Nanobody mutations at a site on a Micromonospora zinc finger protein

This site posed a problem of mixed chemistry. Its helices set charged side chains beside aliphatic ones, and the adjoining loops offered proline rings, valines and exposed backbone. A binder had to cover the nonpolar surface without burying polar groups unpaired. The target was a zinc finger domain-containing protein from Micromonospora aurantiaca, possibly one domain of it, and the binder was a 123-residue nanobody. All structures and binding effects were evaluated by computer, and none was measured.

Target sequence: MDRVEERMTEQQAADQVWDALMKLSEIAARSRHQQRELYPLIRQIVDAVVARGVRAPGTGLFVPCPVCNAMVGQRCITIPGHILHDSIHPERVELCKETIGR

Starting nanobody: QVQLVESGGGLVQAGGSLRLSCTASGRTSSINIMAWFRQAPGKERDRVSAILIRSGLAWYHDSVKGRFTISRDNAKNTVYLQMNSLKPEDTAVYYCAATTFRYGVNPEDFQYWGQGTQVTVSS

Predicted structure:
Amino acid sequence: MDRVEERMTEQQAADQVWDALMKLSEIAARSRHQQRELYPLIRQIVDAVVARGVRAPGTGLFVPCPVCNAMVGQRCITIPGHILHDSIHPERVELCKETIGR
Amino acid sequence: QVQLVESGGGLVQAGGSLRLSCTASGRTSSINIMAWFRQAPGKERDRVSAILIRSGLAWYHDSVKGRFTISRDNAKNTVYLQMNSLKPEDTAVYYCAATTFRYGVNPEDFQYWGQGTQVTVSS
């Protein structure tokens, strides 16, 4: 039983989860017929990971947007009068930092 | 269980002000977000404003930004919506909502709802 050689650290496991969620979010963005199914699943995984105390990246992608109502994992859309930074509204980043972000 | 009770609705002339209150009772310690929604006849329920209970961070629908202010008094388990410069299009039933989720944007995110209070703005 060489569990030490096969075990990830908690940080490595967290990094893999967020990387996988980012990749799933990119797939959902290109999957127009299945977005309604994929984004709720991404949210379900994010919620479960966060319930275990793991903090999300501070980018804002993994909270819903209070400006444009983008779903968890979904990039923001343009709203007149609101600036986007890397396809994310600054208000969404602030919500992330106050809730689940690191 | 959490119960929410709104107050402060009524009839007001355009340009006037109202202050809504919502008091939570029951198992309130797990509430993370409280919000105000509104629903005009024949329309879907829209988010007006929300506040994170722990930090006080607030956000607003664009149509009310600069006119409405949400605030909290955690000692009283109460949130307020100060509505200034009211317009006829603000006429709606206003609902208080609360959730134990870490974030809440859409009505589906909110577990607890008040009965609603009517706000009518006449020209």
């Amino acid at each position: 039983m060489d569990r030490v050689e096969e075990r990830m650290t908690e940080q490595q496991a967290a990094d893999q989860v967020w990387d996988a969620l980012m990749k799933l979010s990119e797939i959902a963005a290109r999957s127009r017929h299945q977005q309604r199914e994929l984004y709720p699943l991404i949210r379900q995984i994010v919620d479960a990971v966060v319930a275990r105390g793991v903090r999300a990246p501070g980018t804002g992608l993994f909270v819903p947007c209070p400006v444009c109502n983008a779903m968890v994992g979904q990039r923001c859309i343009t709203i007149p009068g609101h600036i986007l930074h890397d396809s994310i509204h600054p208000e969404r980043v602030e919500l992330c930092k106050e809730t689940i972000g690191r | 269980q959490v119960q929410l009770v709104e107050s402060g609705g009524g009839l007001v002339q355009a340009g006037g002000s109202l202050r809504l209150s919502c008091t939570a009772s029951g198992r309130t310690s797990s509430i993370n977000i409280m919000a105000w929604f509104r629903q005009a006849p024949g329309k879907e329920r829209d988010r007006v404003s929300a506040i994170l209970i722990r930090s006080g961070l607030a956000w607003y629908h664009d149509s009310v930004k600069g006119r409405f202010t949400i605030s909290r008094d955690n000692a009283k388990n109460t949130v307020y919506l100060q509505m200034n410069s009211l317009k006829p299009e603000d006429t709606a039933v206003y609902y208080c909502a609360a959730t134990t989720f870490r974030y809440g944007v859409n009505p589906e995110d909110f577990q607890y709802w008040g009965q609603g209070t009517q706000v009518t703005v006449s020209s």

Numbering runs sequentially along each chain, with no antibody scheme. At the start, the binder's CDR2 lay against the target helix bearing Glu94, Leu95, Glu98 and Thr99. CDR3 reached target Arg43, Asp47, Val50, Ile100 and the loop around Pro64. In the framework, Arg47 hydrogen-bonded to target Asn69 and the Pro66 backbone, and Asp62 to target His82. Each step mutated the best design so far, called the parent.

Step 1. The binder with S55K and Y103D was predicted to underperform the parent. Ser55 in CDR2 had hydrogen-bonded to target Glu98. Tyr103 in CDR3 had rested against target Arg43, Pro64 and Val72 and hydrogen-bonded to Asp47. The variant could not be placed reliably. An aspartate would remove the ring and bring a like charge near target Asp47, a plausible cost, although the lysine's share was unknown.

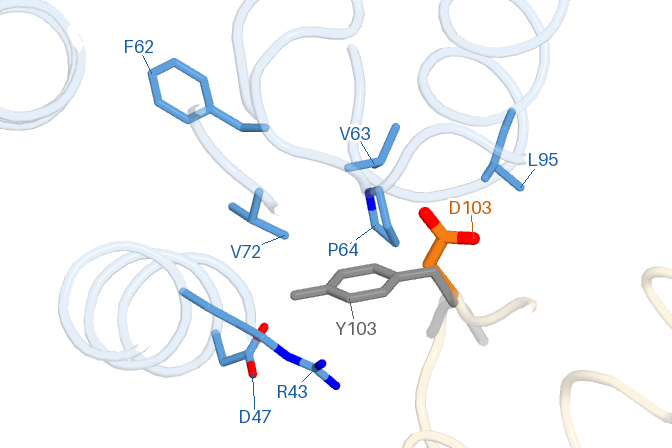
Y103D laid onto the parent's pose near target Arg43, Asp47, Pro64 and Val72, with the old side chain gray, the new one orange and target residues blue. Here and below, any dashes link polar atoms that lie close in one sampled model; only those that persist from model to model count as bonds in the text.

Step 2. The computed effect of L57I with Y103L on binding was unfavorable. Leu57 in CDR2 had lain along target Glu94 and Glu98, and isoleucine moved its branch closer to the backbone. Leucine at binder position 103 remained nonpolar but had no hydroxyl for target Asp47. With no dependable pose, neither mutation could be singled out.

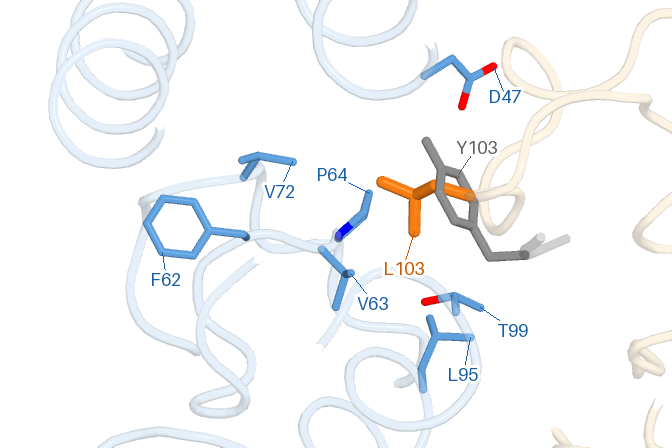
Y103L among target Asp47, Val63, Pro64 and Val72.

Step 3. Under S55N and V105G, predicted binding was worse. Asparagine could in principle still hydrogen-bond to target Glu98, but glycine removed the CDR3 side chain that had touched target Pro64. Lost packing or a looser loop might explain the result, though the variant's position on the target was uncertain.

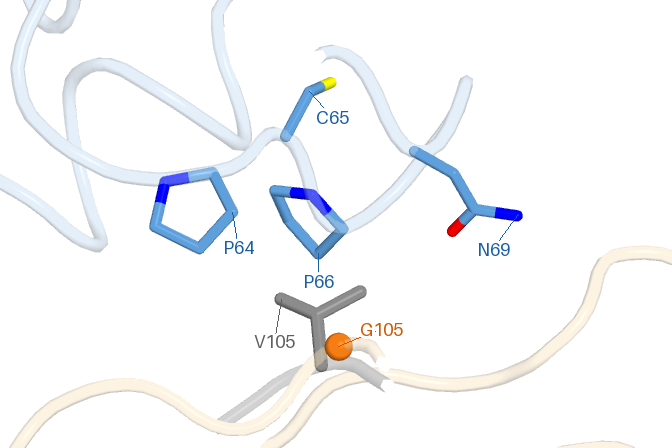
V105G laid onto the parent's pose beside target Pro64, Cys65 and Pro66.

Step 4. The binder carrying L52T and R102Q was expected to bind less well than the parent. Leu52 in CDR2 had covered target Glu98 and Thr99, while Arg102 in CDR3 had leaned on target Val50 and Ile100. Both replacements were shorter and may have covered less surface, but no trustworthy pose emerged to show it.

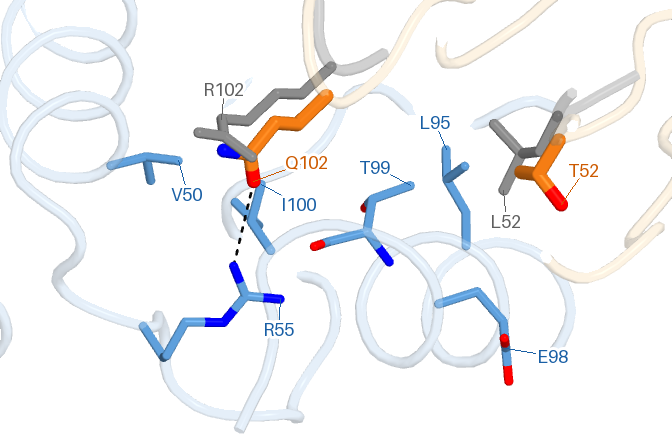
R102Q and L52T near target Val50, Glu98, Thr99 and Ile100.

Step 5. R102G alone had an unfavorable modelled effect, and the binding geometry was again unresolved. Glycine left no side chain for target Val50 and Ile100 and gave CDR3 more backbone freedom. Either could have been the cost.

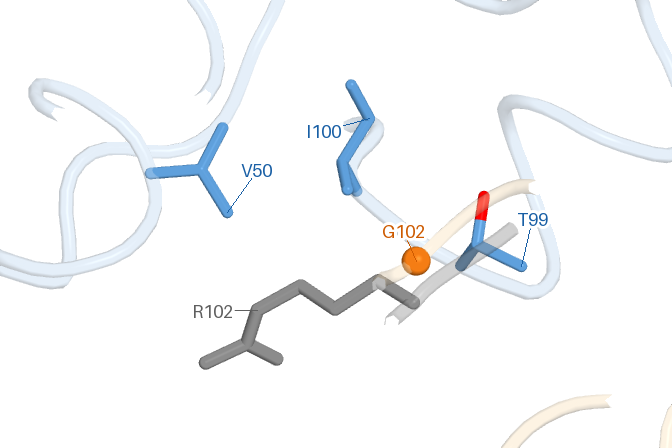
R102G opposite target Val50 and Ile100.

Step 6. With R102P, predicted binding was far better, and this design became the parent. Pro102 kept the contact with target Ile100 and gave up Val50, while binder Phe101 settled against target Asp47. Binder Arg47 left target Pro66 and Asn69 to hydrogen-bond with the backbone of Cys65 and Cys68. Since glycine had fared badly, merely removing arginine was not enough. Proline probably helped by restraining CDR3 while presenting a compact nonpolar ring.

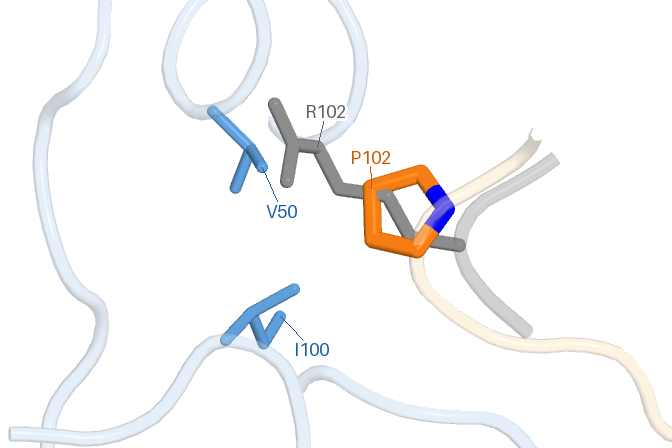
R102P beside target Val50 and Ile100.

Step 7. The binder with R54Y was predicted to fall far short of the parent. Arg54 in CDR2 had only grazed target Glu98, and tyrosine made no lasting contact. Binder Arg47 returned from the cysteine backbone to target Pro66 and Asn69. Binder Phe101 left target Asp47, and Val105 picked up target Cys65. So marginal a contact hardly explained the large drop, though arginine's charge may have complemented the acidic helix from a distance.

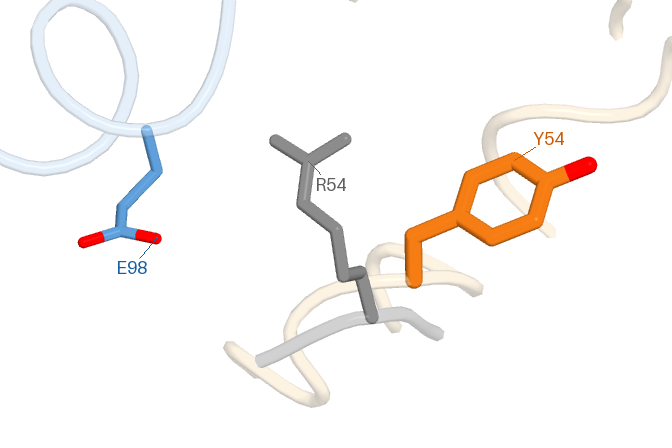
R54Y near target Glu98.

Step 8. The computed effect of D109G was strongly unfavorable. Asp109 in CDR3 had formed a salt bridge with target Arg43, and glycine offered nothing in its place. Binder Arg47 again slipped back to target Pro66, and Phe101 lost its contact. The result suggested that this position needed a side chain able to engage the target.

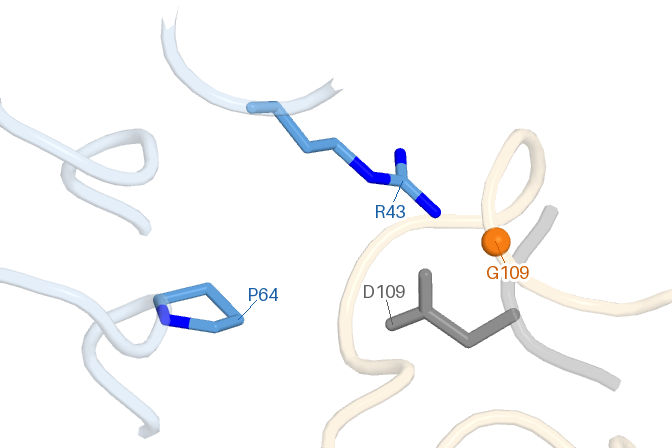
D109G near target Arg43 and Pro64.

Step 9. Under L52P and S55G, modelled binding was far worse. Binder Leu52 had covered target Glu98 and Thr99, whereas Ser55 by now only brushed Glu98. No reliable pose was found. Proline removes a backbone hydrogen-bond donor and glycine adds flexibility, so the pair may have distorted CDR2 as well as shrinking its contact surface.

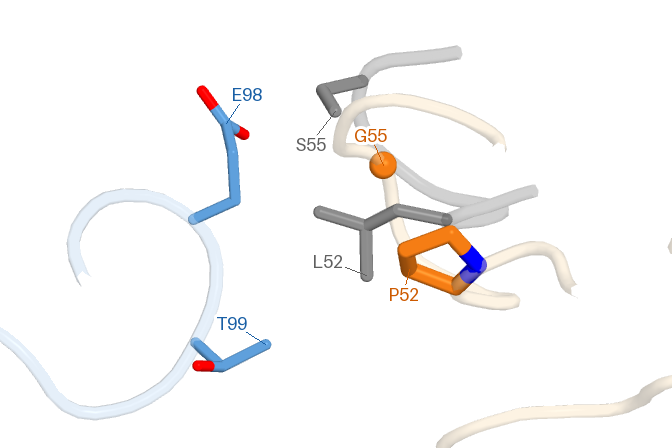
L52P and S55G beside target Glu98 and Thr99.

Step 10. The binder with Y103L and D109T was expected to be much weaker than the parent. There, Tyr103 had nestled among target Arg43, Val63, Pro64, Thr99 and Ile100 while hydrogen-bonding to Asp47. Leucine could not make that bond, and threonine could not form Asp109's salt bridge to target Arg43. The variant's placement was uncertain, and either loss could have mattered.

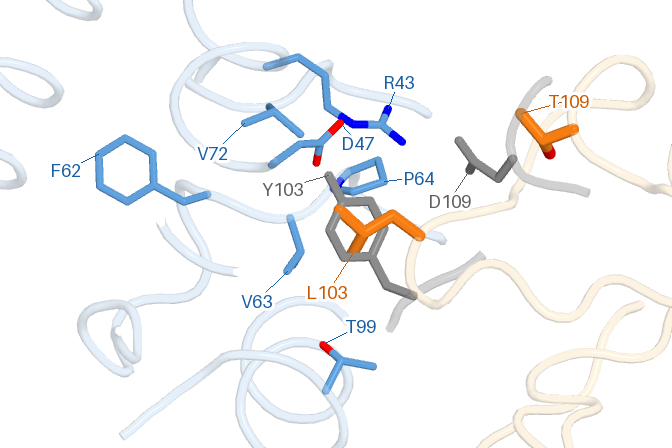
Y103L and D109T near target Arg43, Asp47, Val63 and Pro64.

Step 11. P102S with Y103Q had a strongly unfavorable predicted effect. Serine gave up the proline that had met target Ile100. Glutamine could donate a hydrogen bond to target Asp47 but lacked tyrosine's broad face. No credible pose resulted, perhaps because this stretch of CDR3 had become more flexible and more polar at once.

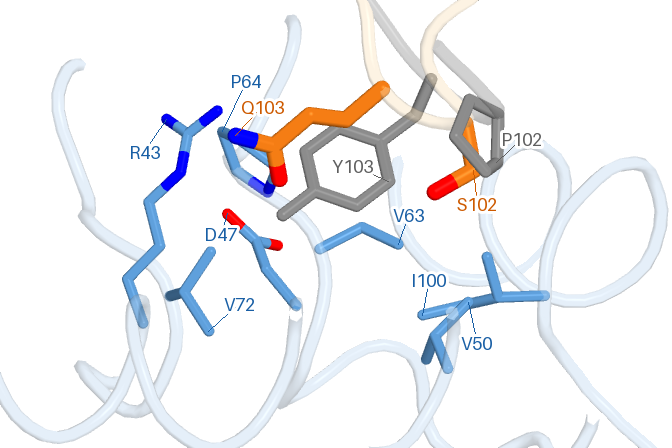
Y103Q and P102S laid onto the parent's pose near target Asp47, Pro64 and Ile100.

Step 12. With R54F and Y103D, computed binding was far worse, and the binder had no well-defined placement. The pair removed a positive charge near target Glu98 and put a negative one near target Asp47. Both changes seemed ill-suited to those acids, but their effects could not be separated.

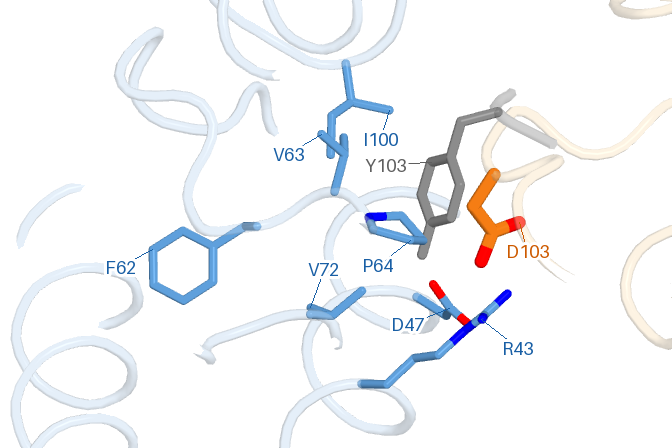
Y103D laid onto the parent's pose among target Arg43, Asp47, Val63 and Pro64.

Step 13. The binder with F101N and D109Y was predicted to outbind the parent and replaced it. In CDR3, Asn101 only skimmed target Asp47, where phenylalanine had packed. Tyr109 traded the salt bridge for packing against target Arg43 and Pro64. Binder Val105 moved from target Pro64 to Leu95, and Arg47 returned to target Pro66. The salt bridge was therefore dispensable in this combination. Aromatic rings pack well against arginine and proline and may have compensated, although neither mutation was tried alone.

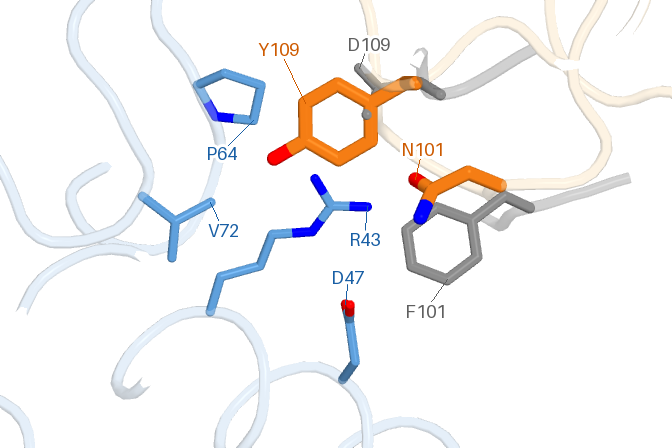
D109Y and F101N near target Arg43, Asp47 and Pro64.

Step 14. The modelled effect of L57F with W59L was favorable, and both were carried forward. In CDR2, Phe57 kept target Glu94 and Glu98 and added Leu95. Leu59 kept target Pro66 but released Glu91 and Leu95, which tryptophan had reached. Binder Asp62 stopped packing against target His82. The pair apparently redistributed bulk, with the larger residue at 57 taking over target Leu95, so the credit belonged to the combination.

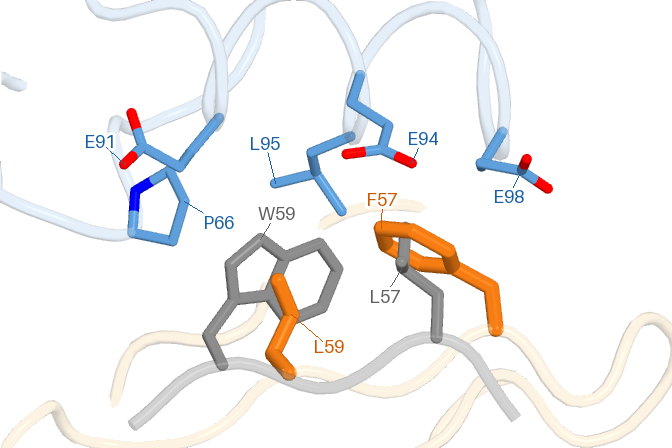
L57F and W59L against target Pro66, Glu94, Leu95 and Glu98.

Step 15. Under L52Y and L59Y, predicted binding was far worse. Binder Leu52 had fitted against target Glu98 and Thr99, and Leu59 against target Pro66. Tyrosines on both sides of binder Phe57 may have crowded CDR2, but without a reliable pose this remained conjecture.

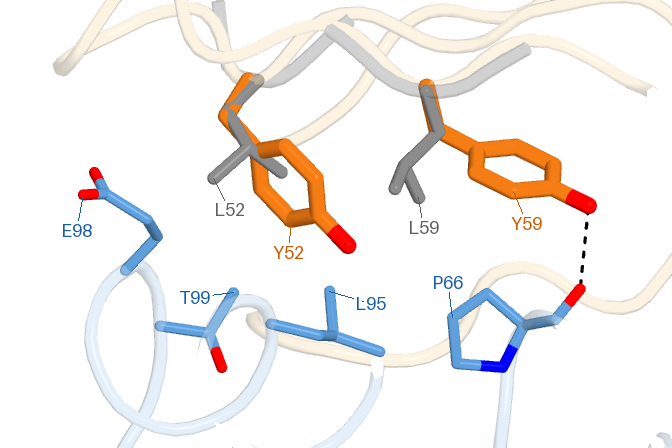
L52Y and L59Y near target Pro66, Leu95, Glu98 and Thr99.

Step 16. The binder with F57K and E108Q was predicted to underperform the parent by a wide margin. Lys57 touched target Glu98 but lost Glu94 and Leu95, and formed no salt bridge. In CDR3, Gln108 just grazed target Arg43, as glutamate had. Binder Leu52 gained target Leu95, while Leu59 lost target Pro66. The contacts pointed to the missing ring, although removing the charge at 108 could also have contributed.

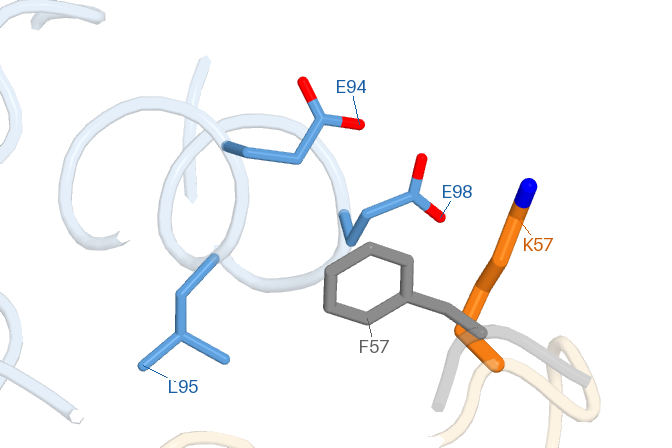
F57K beside target Glu94, Leu95 and Glu98.

The best design came from step 14 and combined L57F, W59L, F101N, R102P and D109Y. It was predicted to bind far better than the starting nanobody, with a confidently modelled interface.

Final nanobody: QVQLVESGGGLVQAGGSLRLSCTASGRTSSINIMAWFRQAPGKERDRVSAILIRSGFALYHDSVKGRFTISRDNAKNTVYLQMNSLKPEDTAVYYCAATTNPYGVNPEYFQYWGQGTQVTVSS

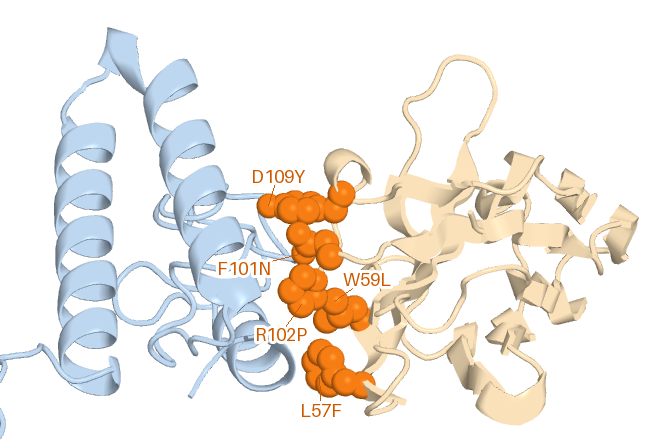
The final complex, with the target pale blue, the binder pale orange and side chains that differ from the start shown as orange spheres.

For this target, the predictions favored shaped, largely nonpolar packing with selected polar anchors. In CDR3, they favored proline at 102 against target Ile100, the clearest gain from a single mutation. They also favored tyrosine at 103, hydrogen-bonded to target Asp47 and surrounded by Val63, Pro64, Val72, Thr99 and Ile100. Every variant replacing it fared worse, though each carried a second mutation. Binder position 109 needed to engage target Arg43, with tyrosine preferred when paired with Asn101.

On the target helix from Glu94 to Thr99, the predictions favored binder Leu52 and Phe57, with Val105 on target Leu95 and Leu59 on the nearby Pro66. Framework Arg47 and Asp62 held the target's Pro66 backbone and His82, but were never varied. The changes to avoid were glycine at binder positions 102 or 109, tyrosine in place of Arg54 and, less certainly, extra bulk at both 52 and 59 or trading the ring at 57 for a positive charge.